Researcher: The target is a B30.2/SPRY domain-containing protein from the fish group Ovalentaria, possibly just one domain of it. The binder is an 83-residue helical minibinder.

Target sequence: MSCHENRKPKTRDGFLKYSREITLDPNTAHKDLLLSEGNRKLTFKEQKQRYPDHPDRFNRCWQVLSKESLTGRCYWEVEWSGLGVDVAVAYKNICRKGKSNECMFGLNDKSWSLRCHTNSYKFFYNNTKTPVSGPRSSRIGVYLDHRAGILSFYSVSETMTLLHRVQTTFTEPIHAGIRLFGDGAWLFNTETIAEFLKF

Starting binder: DPYLNRVIAILYDNFSDLSNLGVKTDEDNPIYAEIMALKKKVLLQIKILEEGNPDPKEIAEARKIADVYQKDVDALAKKVAAQ

The predicted pose of the binder on its target:
């Protein structure tokens, strides 16, 4: 029972057996975020997108949720560049309106987030910050076992290195999430981008 | 250099903390202008360190600058909370 419940893959090929194609829900995306590449890619833009108002849209947080509810054992990868990204999972009922902790990934008890910058990782849950050691990579792997309450983040390059593992109880449907730290990227002649990889 | 990387990580913490501060009517609020001005200073300091080849004295000075910015971030957070 417990030994079987913790049998997660050990190699990238093993994780890819649980791969999920993730698409972002355009009804949830902040208007500063451009969706492209079949709603797999997210770019922070200075110019607001022409998205209609929507009750599910993050109106103040530069965030988006996946369309898919993630169940069972799931694996996906996010490629990112720019000033920084939160690679997250969240309950669907996370707050959408305003710029309070209740709406920000990792700053409440409805979301879990790995914050990535050029030379640092930090894990956030319930407004508690945990520094994370690991090799720098533009590619982050995420493994979710919803029933077992396992969420793991990996740095993916020539190898996969575990960055952080969460053991908890998930009580609601889980969606993948992305926050972009894109404001000011133009000072570096760059854009902040995240893309869910297709396998 | 591990010390340089730690200073840059502190500056990115300043940046992300500033990005988390919320003001309902951001563009018209003087506190928002202060947040954005400090964010620009933090980002320019990161650019200087990442694009340069700072010597140990320059890294130590950058650490002092990062500590000052942290105090400024904390002060702005208190102003936001008082609204």
């Amino acid at each position: 029972m417990s030994c079987h419940e913790n049998r997660k893959p050990k190699t990238r090929d093993g994780f890819l057996k649980y791969s999920r194609e993730i698409t972002l829900d355009p009804n949830t995306a902040h208007k500063d975020l451009l969706l492209s590449e079949g709603n797999r890619k997210l770019t922070f833009k200075e110019q607001k997108q022409r998205y209609p108002d929507h009750p599910d849209r993050f109106n103040r947080c530069w965030q988006v949720l996946s369309k898919e509810s993630l169940t069972g054992r799931c694996y996906w990868e996010v490629e990112w560049s720019g000033l920084g990204v939160d690679v997250a999972v969240a309950y669907k009922n996370i707050c959408r309106k305003g710029k309070s902790n209740e709406c920000m990934f990792g700053l409440n008890d409805k979301s879990w987030s790995l914050r990535c910058h050029t030379n640092s990782y930090k894990f956030f849950y319930n407004n508690t910050k945990t520094p994370v050691s690991g090799p720098r990579s533009s590619r982050i792997g995420v493994y979710l076992d919803h029933r077992a309450g396992i969420l793991s983040f990996y740095s993916v390059s020539e190898t996969m290195t575990l960055l952080h593992r969460v053991q908890t109880t998930f009580t609601e449907p889980i969606h993948a999430g992305i926050r972009l730290f894109g404001d000011g990227a133009w000072l570096f002649n760059t854009e902040t981008i995240a893309e869910f990889l297709k396998f | 250099d591990p010390y340089l990387n730690r200073v840059i990580a502190i500056l990115y913490d300043n940046f992300s903390d500033l990005s988390n501060l919320g003001v309902k009517t951001d563009e018209d609020n003087p506190i928002y202008a202060e947040i954005m001005a400090l964010k620009k200073k933090v980002l320019l300091q990161i650019k200087i360190l990442e694009e340069g080849n700072p010597d140990p004295k320059e890294i130590a000075e950058a650490r002092k600058i990062a500590d000052v910015y942290q105090k400024d971030v904390d002060a702005l957070a208190k102003k936001v909370a008082a609204q």

What is the site like?

Modeller: It mixes exposed hydrophobic side chains with charged ones. Binder helix 1 lies along target H117, F181 and M104, with salt bridges from its D13 to target K122 and K129. Helix 2 covers target L83, L187 and F188. All the structures here are models, so every effect on binding is computed, not measured.

Researcher: With the starting design as parent, what does N20M+K47G do?

Modeller: Computed binding goes down sharply, and no reliable pose emerges. In the parent, binder N20 hydrogen-bonds to target R179 and rests on M104, while binder K47 lies against target F188 and hydrogen-bonds to the L187 backbone. Methionine lacks the polar amide and glycine has no side chain, so either could be responsible.

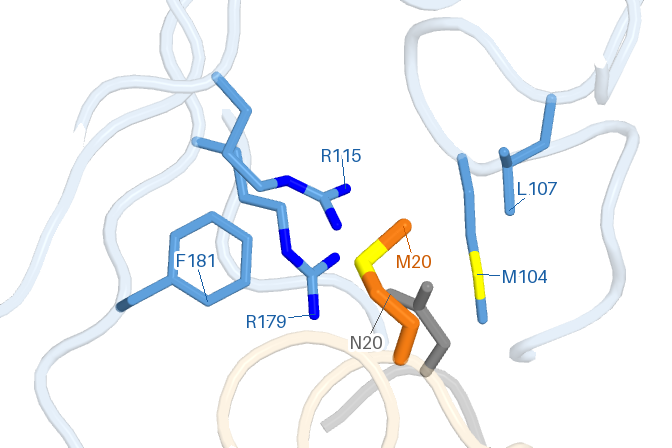
N20M near target M104, R179 and F181, with the old side chain gray, the new one orange and target residues blue. Here and below, any dashes link polar atoms that lie close in one sampled model; some don't hold up in repeat predictions, and the text doesn't count them.

Researcher: How about N20G+L44Q?

Modeller: It ranks far worse than the parent. Glycine gives up the contacts with target R179 and M104, and may loosen helix 1. Binder position 44 only grazes target L187 with either side chain. Elsewhere, the salt bridge to target K129 passes from binder D13 to D17. I suspect N20G more, though it isn't isolated.

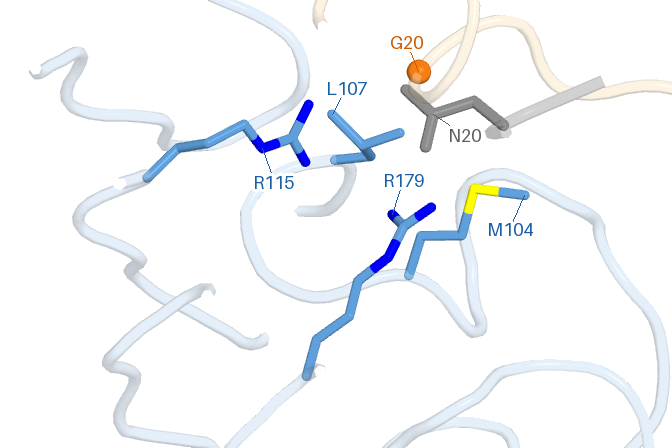
N20G with target M104, L107, R115 and R179.

Researcher: What happens with L21A+E51M?

Modeller: Predicted binding is much weaker, with no dependable placement of the binder. Yet binder L21 only brushes target K99, and E51 has no lasting target contact, so the contacts don't explain it.

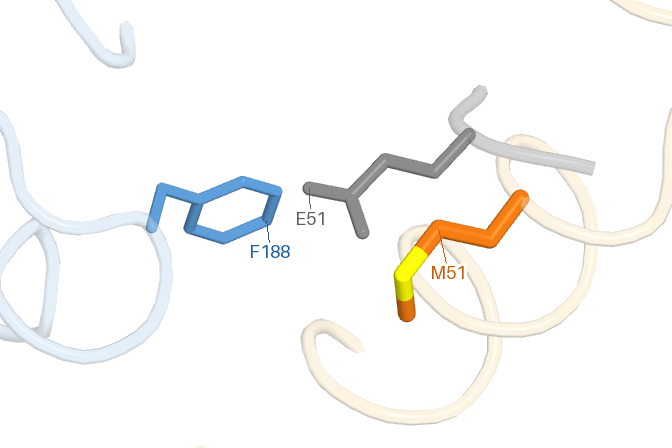
E51M near target F188, with the variant overlaid on the parent's pose.

Researcher: And D13Q+L43D?

Modeller: That pair is predicted to diminish binding greatly, and the pose becomes uncertain. Glutamine removes the charge that pairs binder D13 with target K122 and K129. Binder L43 nestles among target L83, G184, L187 and F188, a largely nonpolar pocket where burying aspartate should be costly. Both are plausible causes.

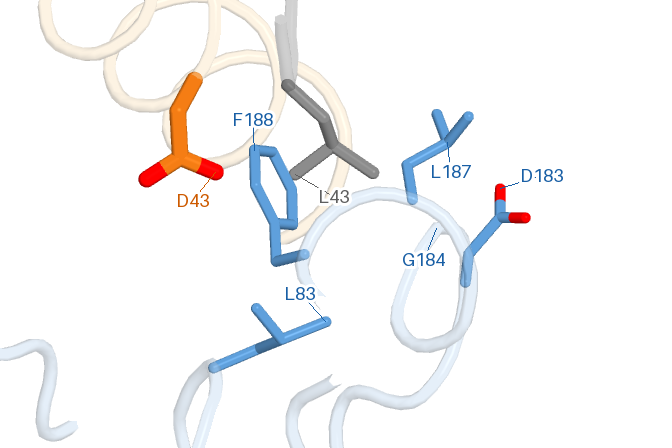
L43D among target L83, G184, L187 and F188.

Researcher: Where does N20Y+K47E come out?

Modeller: It is expected to be a much weaker binder. The tyrosine spreads over target M104, L107, R115, R179 and F181 and hydrogen-bonds to D86, but the hydrogen bond to R179 is gone. Glutamate still lies on target F188 but cannot donate to the L187 backbone, and binder D13 loses target K129. Broader packing apparently doesn't make up for the particular polar contacts lost.

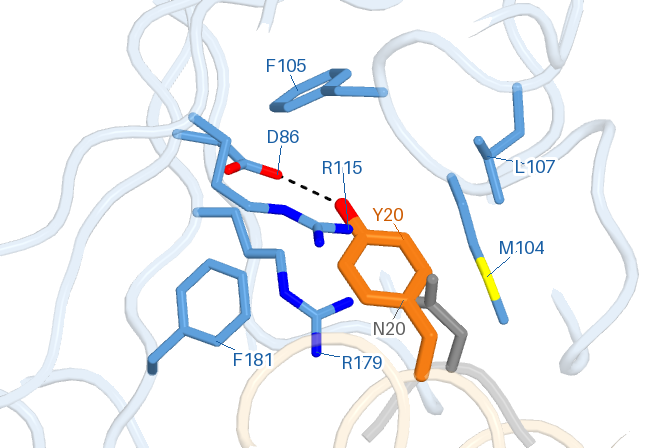
N20Y with target D86, M104, L107, R115, R179 and F181.

Researcher: What about D13P+K47R?

Modeller: The variant ranks far worse and has no trustworthy pose. Proline removes binder D13's charge next to the target lysines and tends to disrupt a helix. Arginine keeps K47's positive charge and is the milder substitution, but its effect can't be separated from the proline's.

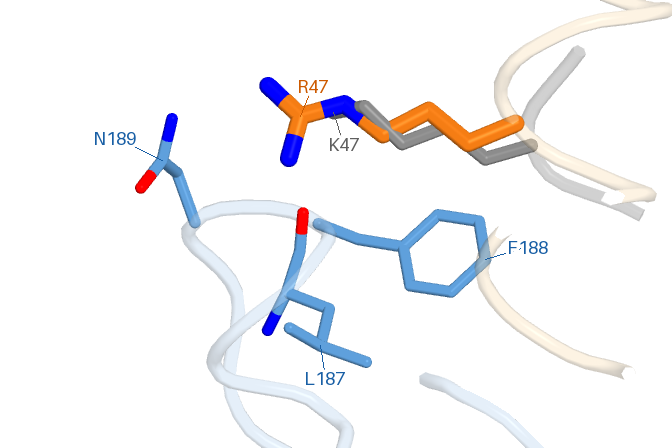
K47R near target L187, F188 and N189, overlaid on the parent's pose.

Researcher: How does F15K+K24T fare?

Modeller: Computed binding goes down a long way, leaving the pose unresolved. Binder F15 sits against target L83, H117 and F181, and lysine replaces its broad aromatic face with a flexible, charged chain. Binder K24 hardly reaches target R60, so losing the ring seems the likelier cause.

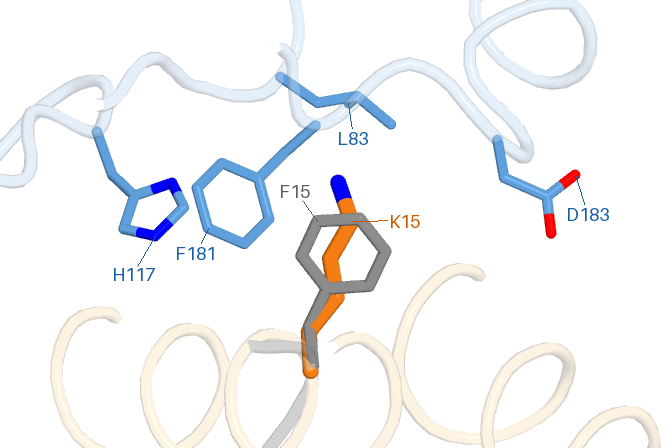
F15K near target L83, H117 and F181, overlaid on the parent's pose.

Researcher: What does N5A+N20K give?

Modeller: Much weaker predicted binding, and no convincing docked structure. Binder N5 only skims target N119. Lysine at 20 would put a positive charge near target R179 and R115, where asparagine offered a neutral hydrogen-bond partner. Repulsion could contribute, though uncharged replacements here also appear in poorly ranked variants.

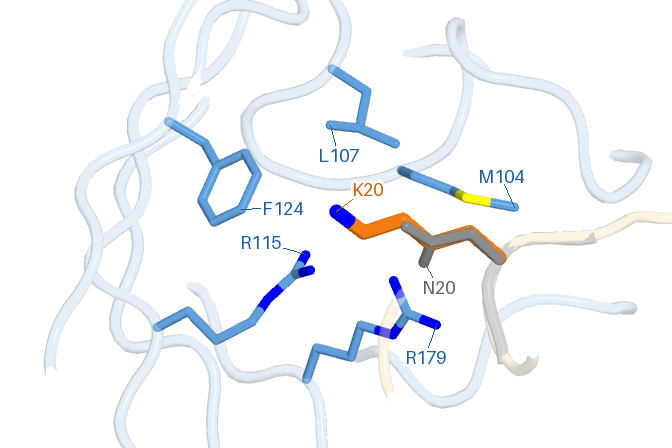
N20K near target M104, R115 and R179, overlaid on the parent's pose.

Researcher: And I8H+S19T?

Modeller: It ranks far worse. Binder I8 rested on target N119, while S19 lay against F181 and made a backbone-mediated hydrogen bond with K99. The binder shifts, neither new residue keeps a stable contact, and binder D13 loses target K129. Threonine's extra methyl may crowd a close fit, or histidine may suit position 8 poorly.

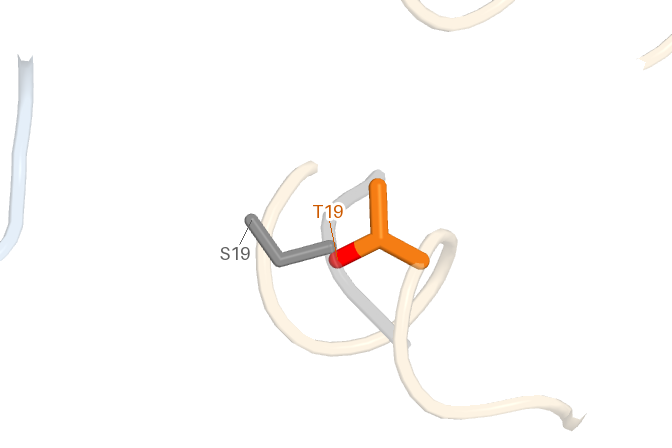
S19T with the old binder overlaid on the new pose, and no target residue near enough to draw.

Researcher: What is the effect of K40R+K47A?

Modeller: These mutations are predicted to diminish binding heavily, and the pose is unreliable. Binder K40 has only a glancing contact with target L187. Alanine at 47 is probably too short to cover target F188 and has no amine for the L187 backbone, although K40R may also contribute.

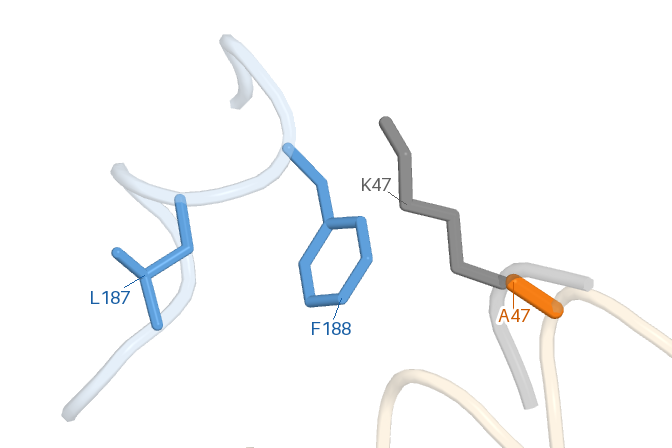
K47A beside target L187 and F188.

Researcher: How about N5K+K47Y?

Modeller: This is expected to be a far weaker binder, with no settled pose. Binder position 5 is at the fringe, by target N119. Tyrosine at 47 could in principle stack on target F188, but its rigid ring may not reproduce lysine's flexible reach to the L187 backbone.

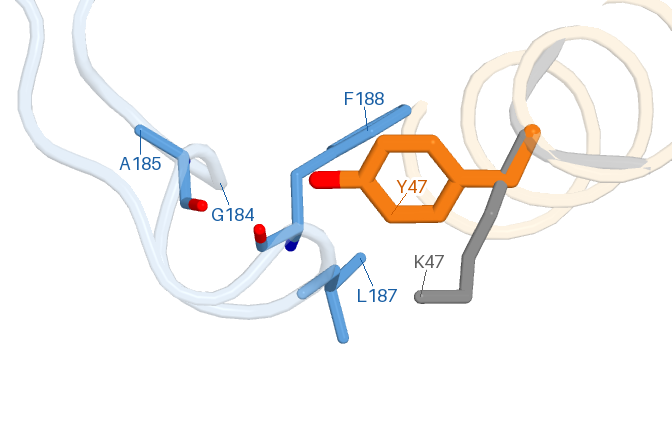
K47Y near target G184, L187 and F188, overlaid on the parent's pose.

Researcher: And D26E+K47L?

Modeller: Computed binding goes down steeply, and the binder can't be placed with confidence. Binder D26, in a loop, forms a salt bridge with target R60, and glutamate keeps the charge but lengthens the reach. Leucine at 47 offers target F188 a nonpolar surface but no side-chain hydrogen bond. Either change could spoil the fit.

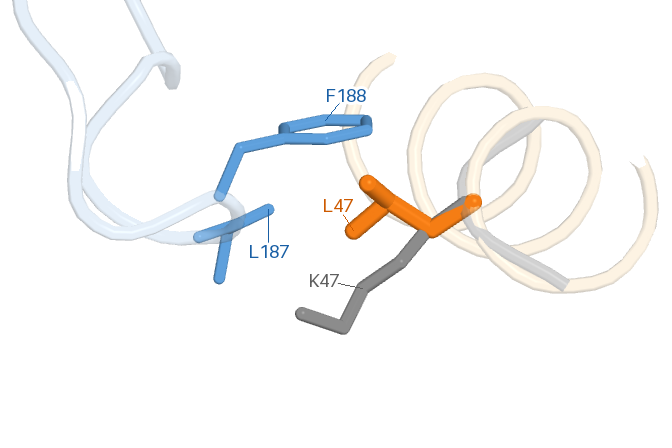
K47L near target L187 and F188, overlaid on the parent's pose.

Researcher: What does Y12L+Q45L do?

Modeller: It ranks worse, though less drastically. Binder Y12 spans target H117 and T118. Leucine keeps H117, adding a backbone hydrogen bond, but loses T118, and binder F15 also slips off H117. Position 45 has no persistent target contact either way. The larger ring may fill this spot better.

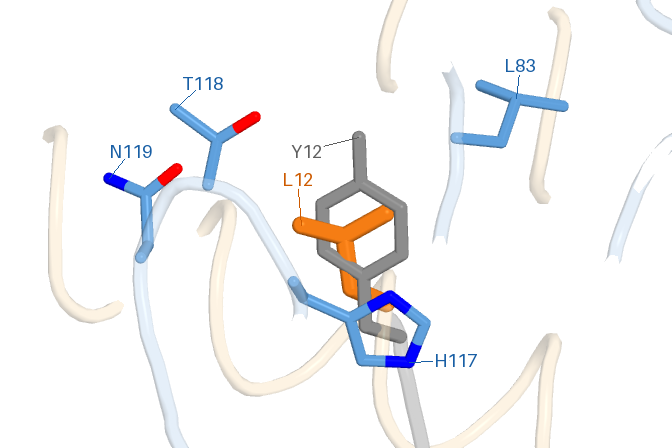
Y12L with target L83, H117, T118 and N119.

Researcher: What about N5L+V68G?

Modeller: Predicted binding is stronger, so this variant replaces the starting design as parent. Leucine at 5 just grazes target N119, as asparagine did, and position 68 in binder helix 3 is off the interface. Binder F15 gains target D183 and D17 gains K129, while S16 and N20 lose some packing. Similar gains appeared in variants that ranked worse, so the contacts offer no clear explanation.

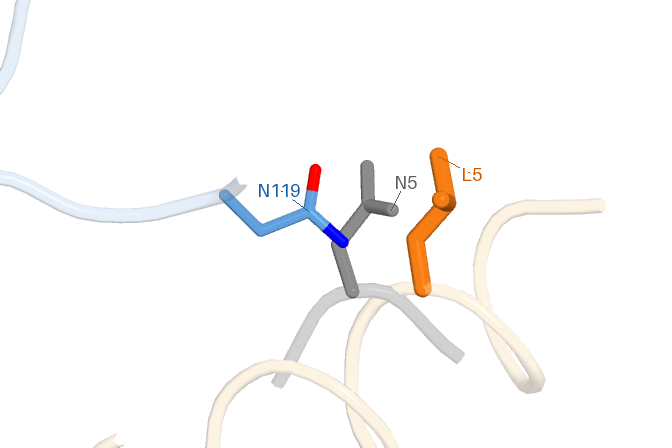
N5L beside target N119.

Researcher: On that parent, how does N14Q+E50R do?

Modeller: It is predicted to boost binding, and both mutations are kept. Binder E50, which hydrogen-bonded to target T118 in the starting design, only brushes T118 and F188 in this parent. Arginine packs against T118, perhaps helped by its longer chain. Position 14 stays off the interface. Binder S16 and N20 recover their packing, while the F15 contact with target D183 and the D17 salt bridge disappear. E50R is the more direct explanation, but N14Q can't be excluded.

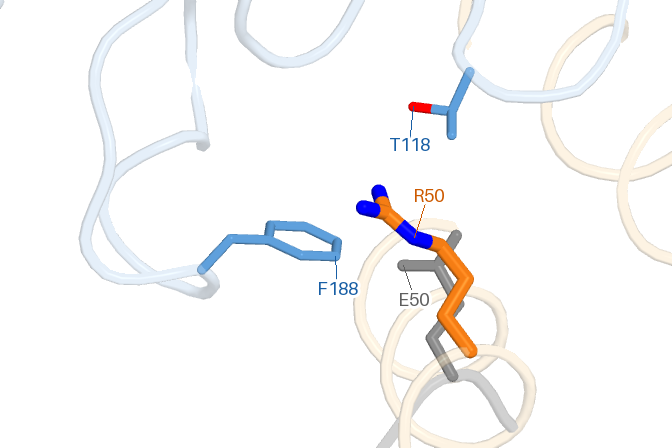
E50R with target T118 and F188.

Researcher: Which design is best overall?

Modeller: The one carrying N5L+N14Q+E50R+V68G. It ranks far better than the start, and its modelled interface is confident.

Final binder: DPYLLRVIAILYDQFSDLSNLGVKTDEDNPIYAEIMALKKKVLLQIKILREGNPDPKEIAEARKIADGYQKDVDALAKKVAAQ

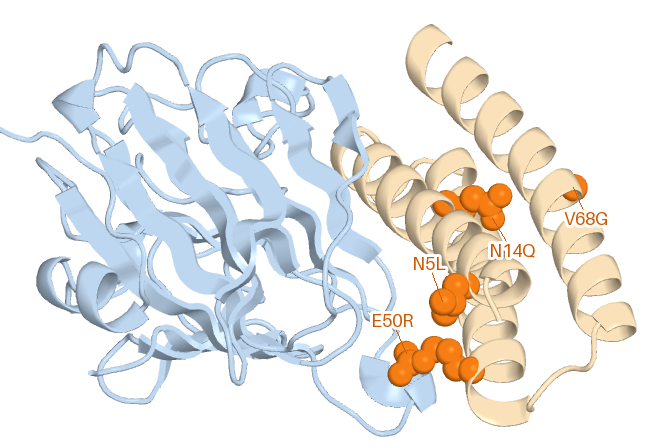
The final complex, with the target pale blue, the binder pale orange and side chains that differ from the start as orange spheres.

Researcher: So what does this target want from a binder?

Modeller: Every variant changed two positions, so individual preferences are inferences. On binder helix 1, the predictions favor aromatics at 12 and 15 against target H117, T118, L83 and F181, and an acid at 13 for target K122 and K129. They also favor isoleucine at 8 by target N119, small serines at 16 and 19 against F181, and asparagine at 20 for R179. In the following loop, binder D26 pairs with target R60 and K99.

On helix 2, they favor hydrophobic L43 and I46 at the target's L187 and F188 patch, and K39 opposite target D183. Lysine at 47 looks worth keeping, since every variant replacing it ranks far worse, although the final model retains only its packing on F188. The gains come with changes at the edges or away from the interface, including leucine at 5 and arginine at 50.

The predictions argue against charge at 15 or 43, loss of the acid at 13, and replacing N20 or K47, even with a side chain that makes broader contact.